Reading side chains in a minibinder against ribosomal protein bS6

An arginine, with its long arm and positively charged tip, sits on a strand of the target beside a histidine and a leucine. The target is small ribosomal subunit protein bS6 from an unclassified Ignavibacteriota bacterium, and the binder is a helical protein of 93 residues. None of these binders has been made or tested; structures and binding effects alike are computed.

Target sequence: MAERRRYETTLIINAALEDQEIDAVVSKVTKYIEDNGGEVENIKNAGRRRLAYPINKKYNGCYVHIQFLASSEFQTIYNKFLILEDTILRHLNLDLPDAMIEYRKQRDLEAGKVSTEKVEEKS

Starting binder: MSEEEIIEKILEEFKKFMEKYVDKFFEQEEDIVDEKSEEYIIELAFDFQKDLIDEYLYFTMLKAGGVSPEQVKEIFKRGREIFRELLRERLRQ

Predicted complex (target, then binder):
């Protein structure tokens, strides 16, 4: 059995799509992960955000984060799959340290909320 | 160990994590380098992953312990500058 690592994909999806259409895009991606031996652990829709700079003349995107287990071999075909999806403006795949994943689990259990908020504090 | 030594340890660990991140960012955004300005690419990389960047900085501060509220603000400022500098270095290769 190939060794699996934890990854997080950030998708920036065309914000002009309706919520059901965005959900369909996310489902297509998660199905692709699972069809190729991956395991989706968490999906976080961080919502529509104004982009710092436009992407393909679009000023807003919908950010979705997908945490999953997969082999490193999957990453090449996964990146090609994501590039071909016209509704995905940009994507980024990162492998994350296991300690960060455990930190997220403990924080979410204690707070009972999604960890999308900024950590900045006023001095 | 001095307060500055604690801050330097946190920022060094953060930089090592961000070096891997920057490598992955450019591996996946290879075609954008020729199409967009340096400022656009830096802001895209920062905007694209800012929640993760801030989360990792906060995580490393908790591991180190002994970080005052004033130091938290300084570490976020310096950490974000480290990320921008790593991106600039990669763009100039």
């Amino acid at each position: 059995m190939a060794e699996r690592r934890r990854y997080e994909t950030t998708l920036i999806i065309n914000a002009a799509l309706e919520d059901q259409e965005i959900d369909a895009v996310v489902s297509k991606v998660t199905k692709y992960i699972e069809d190729n031996g991956g395991e989706v652990e968490n999906i976080k829709n961080a919502g529509r955000r104004r982009l710092a700079y436009p992407i393909n003349k679009k000023y807003n995107g919908c950010y979705v984060h997908i945490q999953f287990l997969a082999s490193s071999e999957f990453q090449t075909i996964y990146n090609k799959f994501l590039i071909l999806e016209d509704t995905i403006l940009r994507h980024l795949n990162l492998d994350l340290p296991d300690a960060m994943i455990e930190y997220r689990k403990q924080r979410d259990l204690e707070a009972g909320k999604v960890s999308t908020e900024k950590v900045e504090e006023k001095s | 160990m001095s307060e500055e030594e604690i801050i330097e340890k946190i920022l060094e660990e953060f930089k090592k994590f961000m070096e891997k991140y920057v490598d992955k960012f450019f591996e996946q955004e290879e075609d954008i380098v020729d199409e967009k300005s340096e400022e656009y690419i830096i802001e895209l990389a920062f905007d694209f992953q800012k929640d993760l960047i801030d989360e990792y900085l906060y995580f490393t501060m908790l591991k180190a312990g002994g970080v005052s509220p004033e130091q938290v603000k300084e570490i976020f400022k310096r950490g974000r500058e480290i990320f921008r500098e790593l991106l600039r270095e990669r763009l100039r290769q």

That arginine is the target's Arg90. The binder's first helix and the loop after it follow the target from Arg90 to Pro97. Its third helix runs from the target's loop at Ala52 and Tyr53, across the strands, to a helix bearing Met100, Tyr103, Arg104 and Arg107. Every substitution is in the binder, and each step is compared with the parent, the best design so far.

The binder's Glu55, in the third helix, lies against Met100, Tyr103 and Arg104 and forms salt bridges with Arg104 and Arg107. If we introduce Glu55Asp, does predicted binding go down? No, it holds steady. Aspartate gives up some packing but keeps Tyr103 and the salt bridges, suggesting that charge matters more than length. The parent stays.

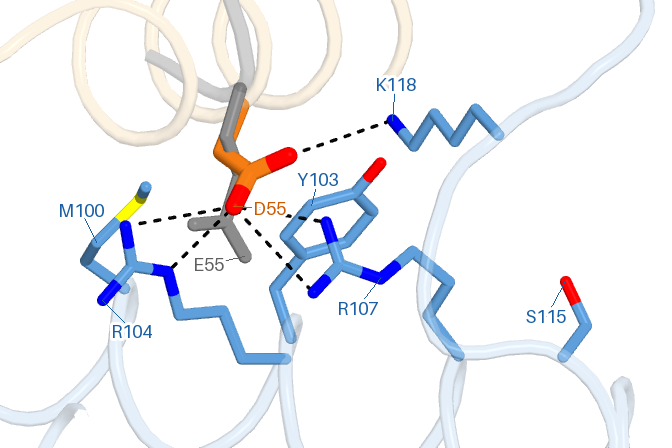
Glu55Asp, with the old side chain gray, the new one orange, and target residues including Tyr103, Arg104 and Arg107 blue. Only one of the repeated predictions is pictured each time, with dashes for its possible hydrogen bonds; the text goes by what most predictions agree on, which may be fewer bonds.

The binder's Lys50 only grazes the target's Arg49. Is the Lys50Tyr variant predicted to be stronger than the parent, or weaker? Neither; it binds equivalently. Tyrosine is just as marginal a neighbor of Arg49, and is not kept.

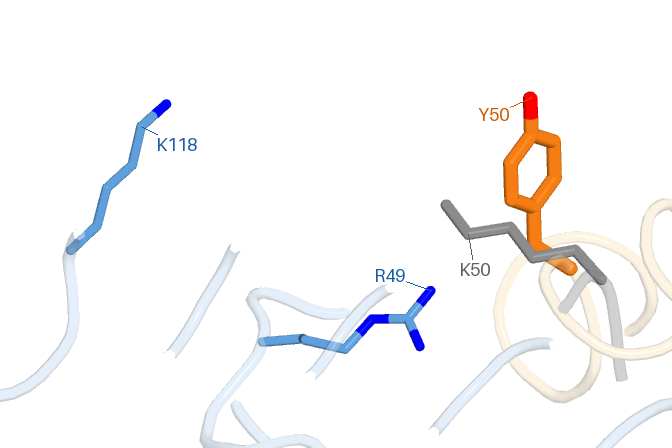
Lys50Tyr with target Arg49 and Lys118.

The binder's Glu29, in the loop after the first helix, forms a salt bridge with Arg90. Does Glu29His cost anything in predicted binding? No, it gains a great deal, and becomes the parent. Histidine rests against Arg90 and Leu92 and hydrogen-bonds to the backbone of the target's His91. The binder's Asp31 takes over the bridge to Arg90, and its Tyr21 gains a hydrogen bond to Asp95, although the third helix loses contacts with Arg49, Ala52 and Ile55. The ring probably helps by fitting against the strand while a neighbor supplies the charge.

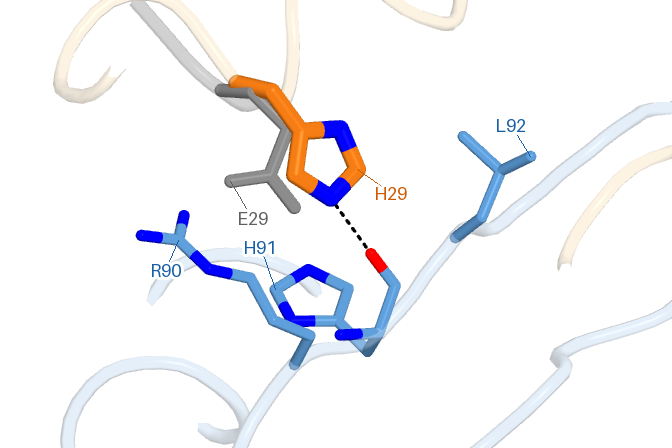
Glu29His with target Arg90, His91 and Leu92.

The binder's Tyr21, in the first helix, touches Leu94 and Asp95 and hydrogen-bonds to Asp95. Does the binder bind better in the model with Tyr21Ser? No, about the same. Serine keeps only Leu94, and the binder's Lys20 loses its salt bridge to Asp95. Third-helix contacts with Arg49 and Ala52 return, perhaps compensating. Tyrosine stays.

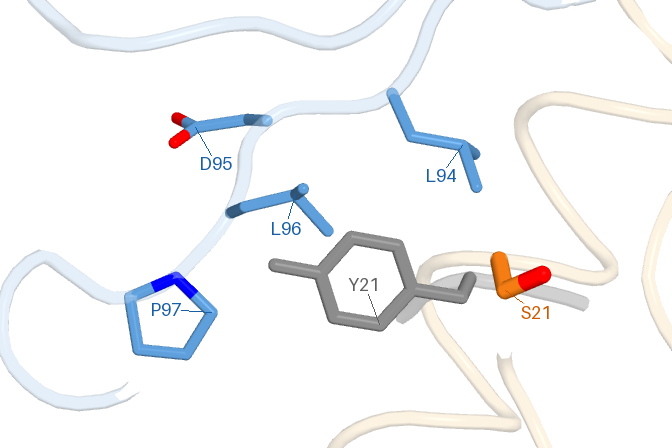
Tyr21Ser with target Leu94, Asp95, Leu96 and Pro97.

The binder's His29 touches Arg90 and Leu92 and bonds to the His91 backbone. Might His29Thr make this a weaker binder? Yes, it is predicted to be weaker. Threonine scarcely reaches Arg90 and makes neither of the other contacts. This suggests that histidine contributes through its own fit, beyond simply replacing an acid, and it remains.

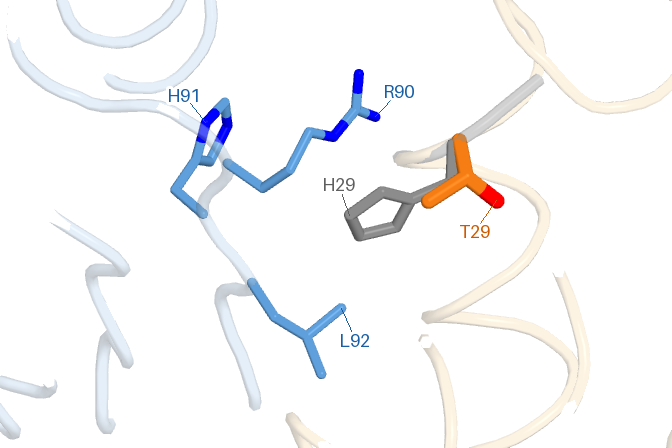
His29Thr with target Arg90, His91 and Leu92.

The binder's Asp51 brushes His65, while its Glu55 touches Met100 and Tyr103 and pairs with Arg104 and Arg107. How do Asp51Gly and Glu55Leu together affect the computed favorability of binding? It goes down, and both are dropped. Glycine makes no lasting contact, and leucine lies against the target helix but cannot form salt bridges. Losing those is a plausible cause, but glycine also tends to destabilize helices, and the effects cannot be separated.

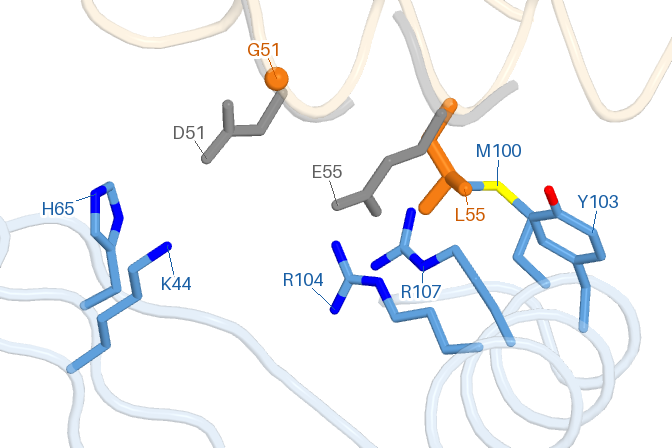
Asp51Gly and Glu55Leu with target residues including His65, Arg104 and Arg107.

The binder's Glu43, in the third helix, rests on Ala52 and Tyr53. If we introduce Glu43Lys, does predicted binding fall? No, it holds steady. Lysine touches the same residues despite the reversed charge, so this contact may rely on the side chain's hydrocarbon stem. Glutamate stays.

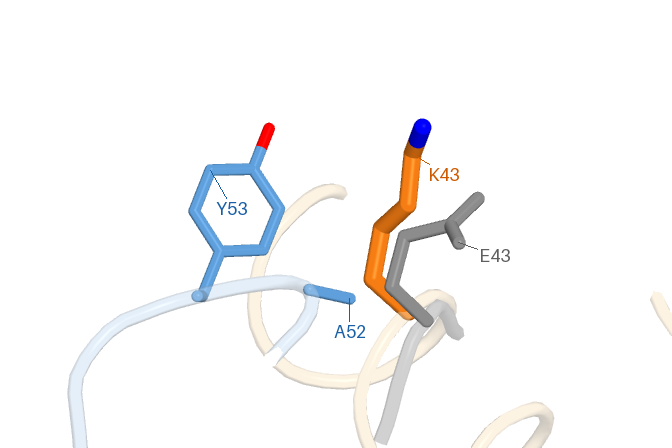
Glu43Lys with target Ala52 and Tyr53.

The binder's Phe48 sits against Thr10, Ile12, Arg90, His91 and Leu92 on the target's strands. Which better describes the Phe48Ile variant, stronger or weaker? A stronger binder by prediction, and the new parent. Isoleucine keeps all those neighbors. The binder's Leu44 now reaches Arg90, its Asp47 bonds to the Ala52 backbone and its Asp51 pairs with Arg49, while some contacts with Pro54, Asp95 and Tyr103 disappear. The smaller hydrophobic side chain may let the helix settle more snugly against the strands.

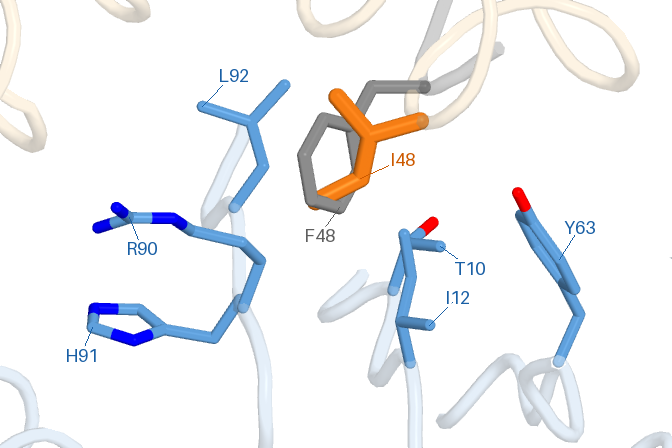
Phe48Ile with target Thr10, Ile12, Tyr63, Arg90, His91 and Leu92.

The binder's Asp47 hydrogen-bonds to the Ala52 backbone, and its Arg80, in the fourth helix, has no lasting target contact. Do Asp47Ser and Arg80Glu cost any predicted binding? No, the pair gains binding, and both enter the parent. Serine hydrogen-bonds to the target's Tyr63 instead, while Glu80 stays clear of the target. A small hydroxyl may suit this spot, but the shift in charge at position 80 could also contribute, so neither takes the credit alone.

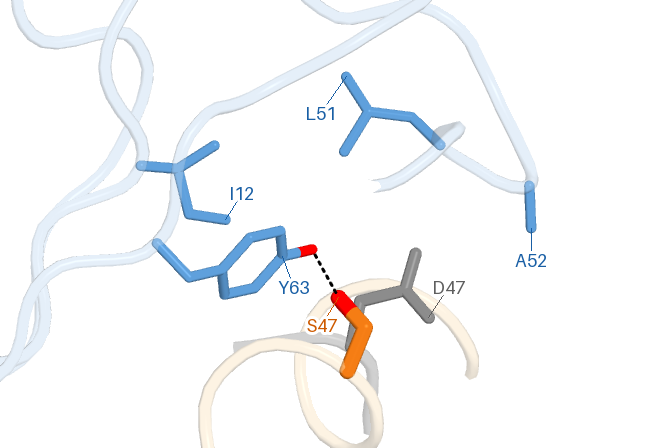
Asp47Ser with target Ile12, Leu51, Ala52 and Tyr63.

In this parent, the binder's Tyr21 touches Leu94 and bonds to the Asp95 backbone. Is predicted binding better with Tyr21Ser here? No, about the same. Serine again keeps Leu94 and Lys20 loses its bridge to Asp95, while the binder picks up packing on Asn79 and Met100. The links to Asp95 appear dispensable, but the parent is unchanged.

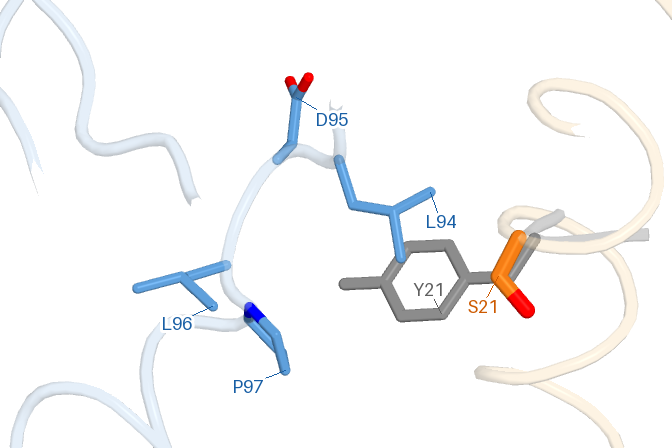
Tyr21Ser with target Leu94, Asp95, Leu96 and Pro97.

The binder's Phe59, in the third helix, lies on Ala99 and Tyr103. Would Phe59Trp make it a weaker binder in the model? Not weaker, just equivalent. The larger ring finds the same partners and no new ones, so phenylalanine stays.

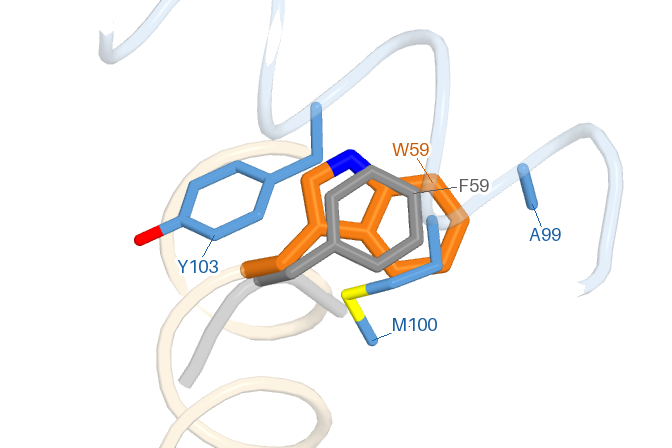
Phe59Trp with target Ala99, Met100 and Tyr103.

The binder's Ile32, in the second helix, just skims Arg90. How does Ile32Tyr affect the computed favorability of binding? It is essentially unaffected. Tyrosine leans on Arg90 and hydrogen-bonds to it, and the binder's Tyr40 and His29 also engage that arginine. However, Asp31 loses its salt bridge, His29 leaves Leu92, and Tyr40 loses its bond to the Pro54 backbone. Gains and losses seem to cancel, and isoleucine stays.

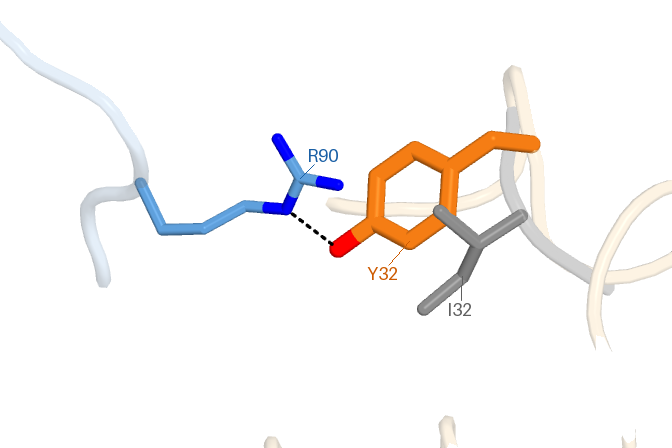
Ile32Tyr with target Arg90.

The binder's Glu43 still rests on Ala52 and Tyr53. If we introduce Glu43Arg, does predicted binding go down? Yes, it drops, and the substitution is discarded. Arginine touches the same residues, so the contacts do not explain the loss. Positive charge alone is an unconvincing reason, since lysine was tolerated, albeit in an earlier parent.

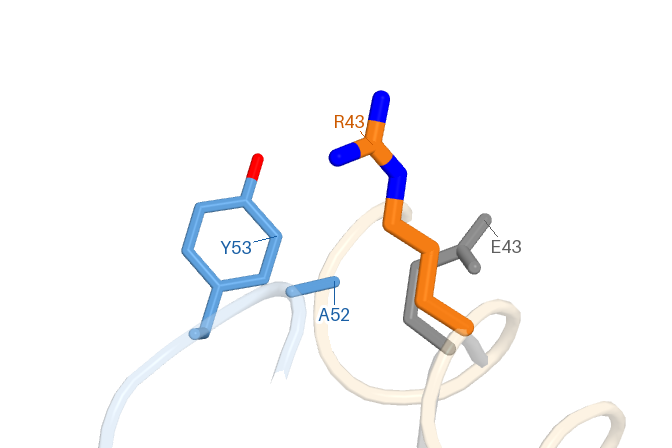
Glu43Arg with target Ala52 and Tyr53.

The binder's Phe17, in the first helix, sits against Pro97. Is the Phe17Trp variant expected to be stronger or weaker? Neither; it is equivalent. Tryptophan also covers the proline, as aromatic rings often do. The binder's Tyr56 reaches Pro97 and its Phe59 reaches Met100, with no evident benefit, and the parent stands.

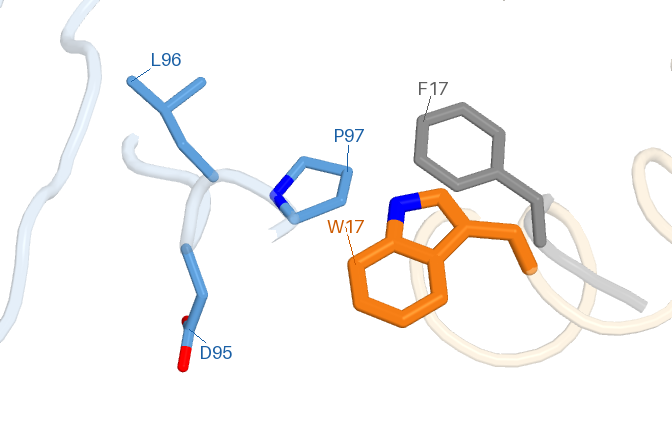
Phe17Trp with target Asp95, Leu96 and Pro97.

The binder's Ile32 skims Arg90, and its Phe59 lies on Ala99 and Tyr103. Do Ile32Val and Phe59Met cost anything? No cost; predicted binding holds. Valine remains peripheral, while flexible methionine keeps phenylalanine's partners and adds Met100. Position 59 seems not to require a ring, though neither substitution is kept.

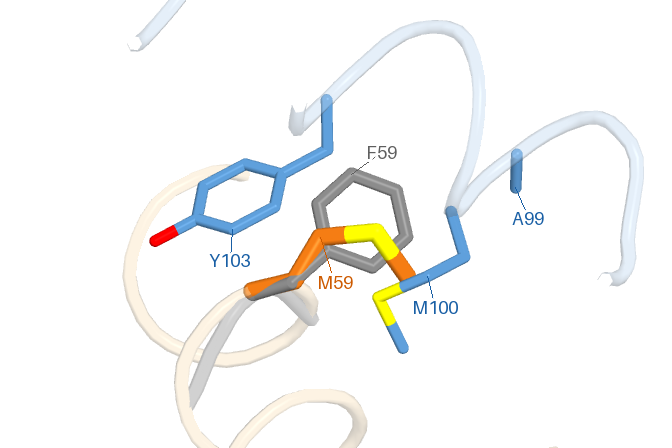
Phe59Met with target Ala99, Met100 and Tyr103.

The binder's Lys77 and Leu87, in the fourth helix, make no sustained contact with the target. Is modelled binding better with Lys77Arg and Leu87Val? No, about the same. The replacements are conservative and equally uninvolved in the interface, and the parent stays.

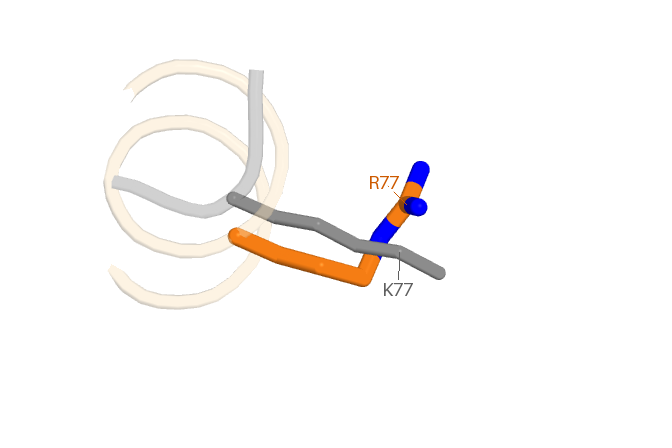
Lys77Arg, with no target residue near enough to draw.

The binder's Glu39 hydrogen-bonds to Tyr53, and its Ser47 to Tyr63. Might Glu39Leu and Ser47Thr together weaken the binder? Yes, the prediction is a weaker binder, and both are dropped. Leucine touches Tyr53 but cannot hydrogen-bond to it, threonine keeps the bond to Tyr63, and Asp31 loses its bridge to Arg90. The missing polar contacts may be responsible, though threonine's extra methyl group cannot be ruled out.

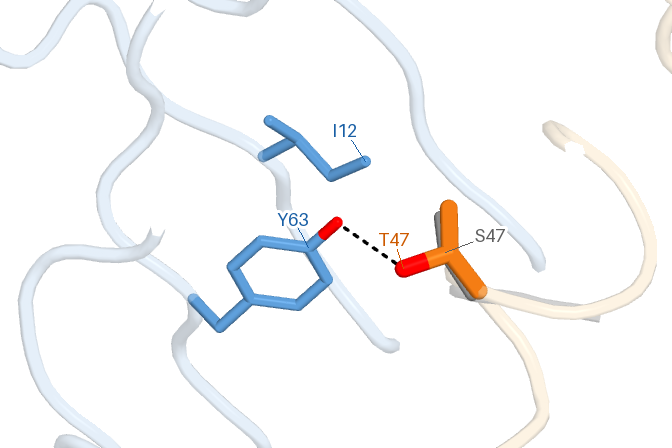
Ser47Thr with target Ile12 and Tyr63.

The binder's Ile32 is still only a glancing neighbor of Arg90. How does Ile32Leu affect the computed favorability of binding? It is largely unchanged. Leucine is equally marginal, and the parent stays. His29 leaves Leu92 and Asp31 loses its bridge to Arg90, suggesting that neither contact is essential.

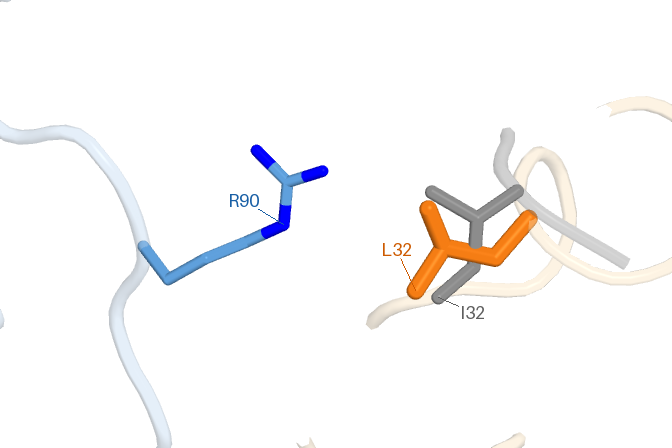
Ile32Leu with target Arg90.

The binder's Tyr56, in the third helix, rests on Met100. If we introduce Tyr56Asn, does predicted binding decline? No, it holds steady. Asparagine still touches Met100, while the binder's Phe59 gains Met100 and its Leu62 gains Tyr103, perhaps making up for the missing ring. Tyrosine stays.

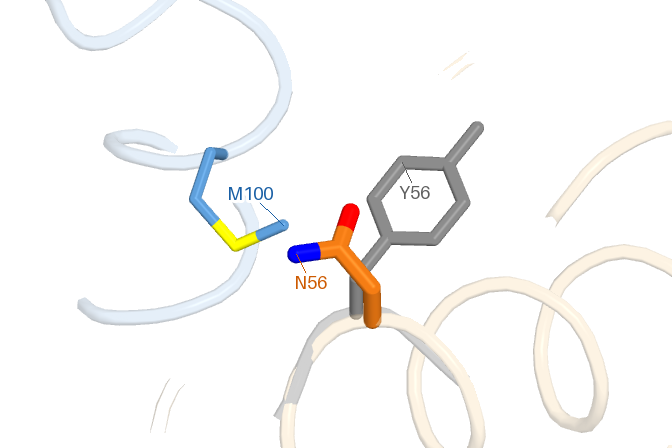
Tyr56Asn with target Met100.

The best design carries Glu29His, Phe48Ile, Asp47Ser and Arg80Glu. It is predicted to bind far better than the starting binder, and its interface is modelled with confidence.

Final binder: MSEEEIIEKILEEFKKFMEKYVDKFFEQHEDIVDEKSEEYIIELAFSIQKDLIDEYLYFTMLKAGGVSPEQVKEIFKRGEEIFRELLRERLRQ

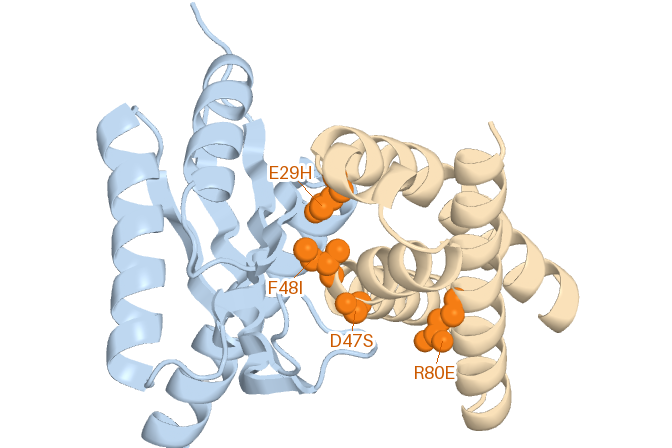
The final complex, with the target pale blue, the binder pale orange, and side chains that differ from the start as orange spheres.

The predictions favor a close fit to the target's strands around Arg90, His91 and Leu92. Binder position 29 does best with histidine, which reaches the strand backbone, and position 48 prefers compact, hydrophobic isoleucine to phenylalanine. Serine at 47, facing Tyr63, is favored in combination with glutamate at 80. An acid at 55, either glutamate or aspartate, suits Arg104 and Arg107, and glutamate at 39 offers Tyr53 a hydrogen bond. Binder positions 17, 21, 32, 50, 56 and 59 tolerate the replacements tried, and larger rings there bring no predicted gain.

The predictions argue against threonine at 29 and arginine at 43. They also disfavor glycine at 51 with leucine at 55, and leucine at 39 with threonine at 47. Both pairs exchange an acid's polar contacts for hydrophobic packing, a trade this target appears not to reward.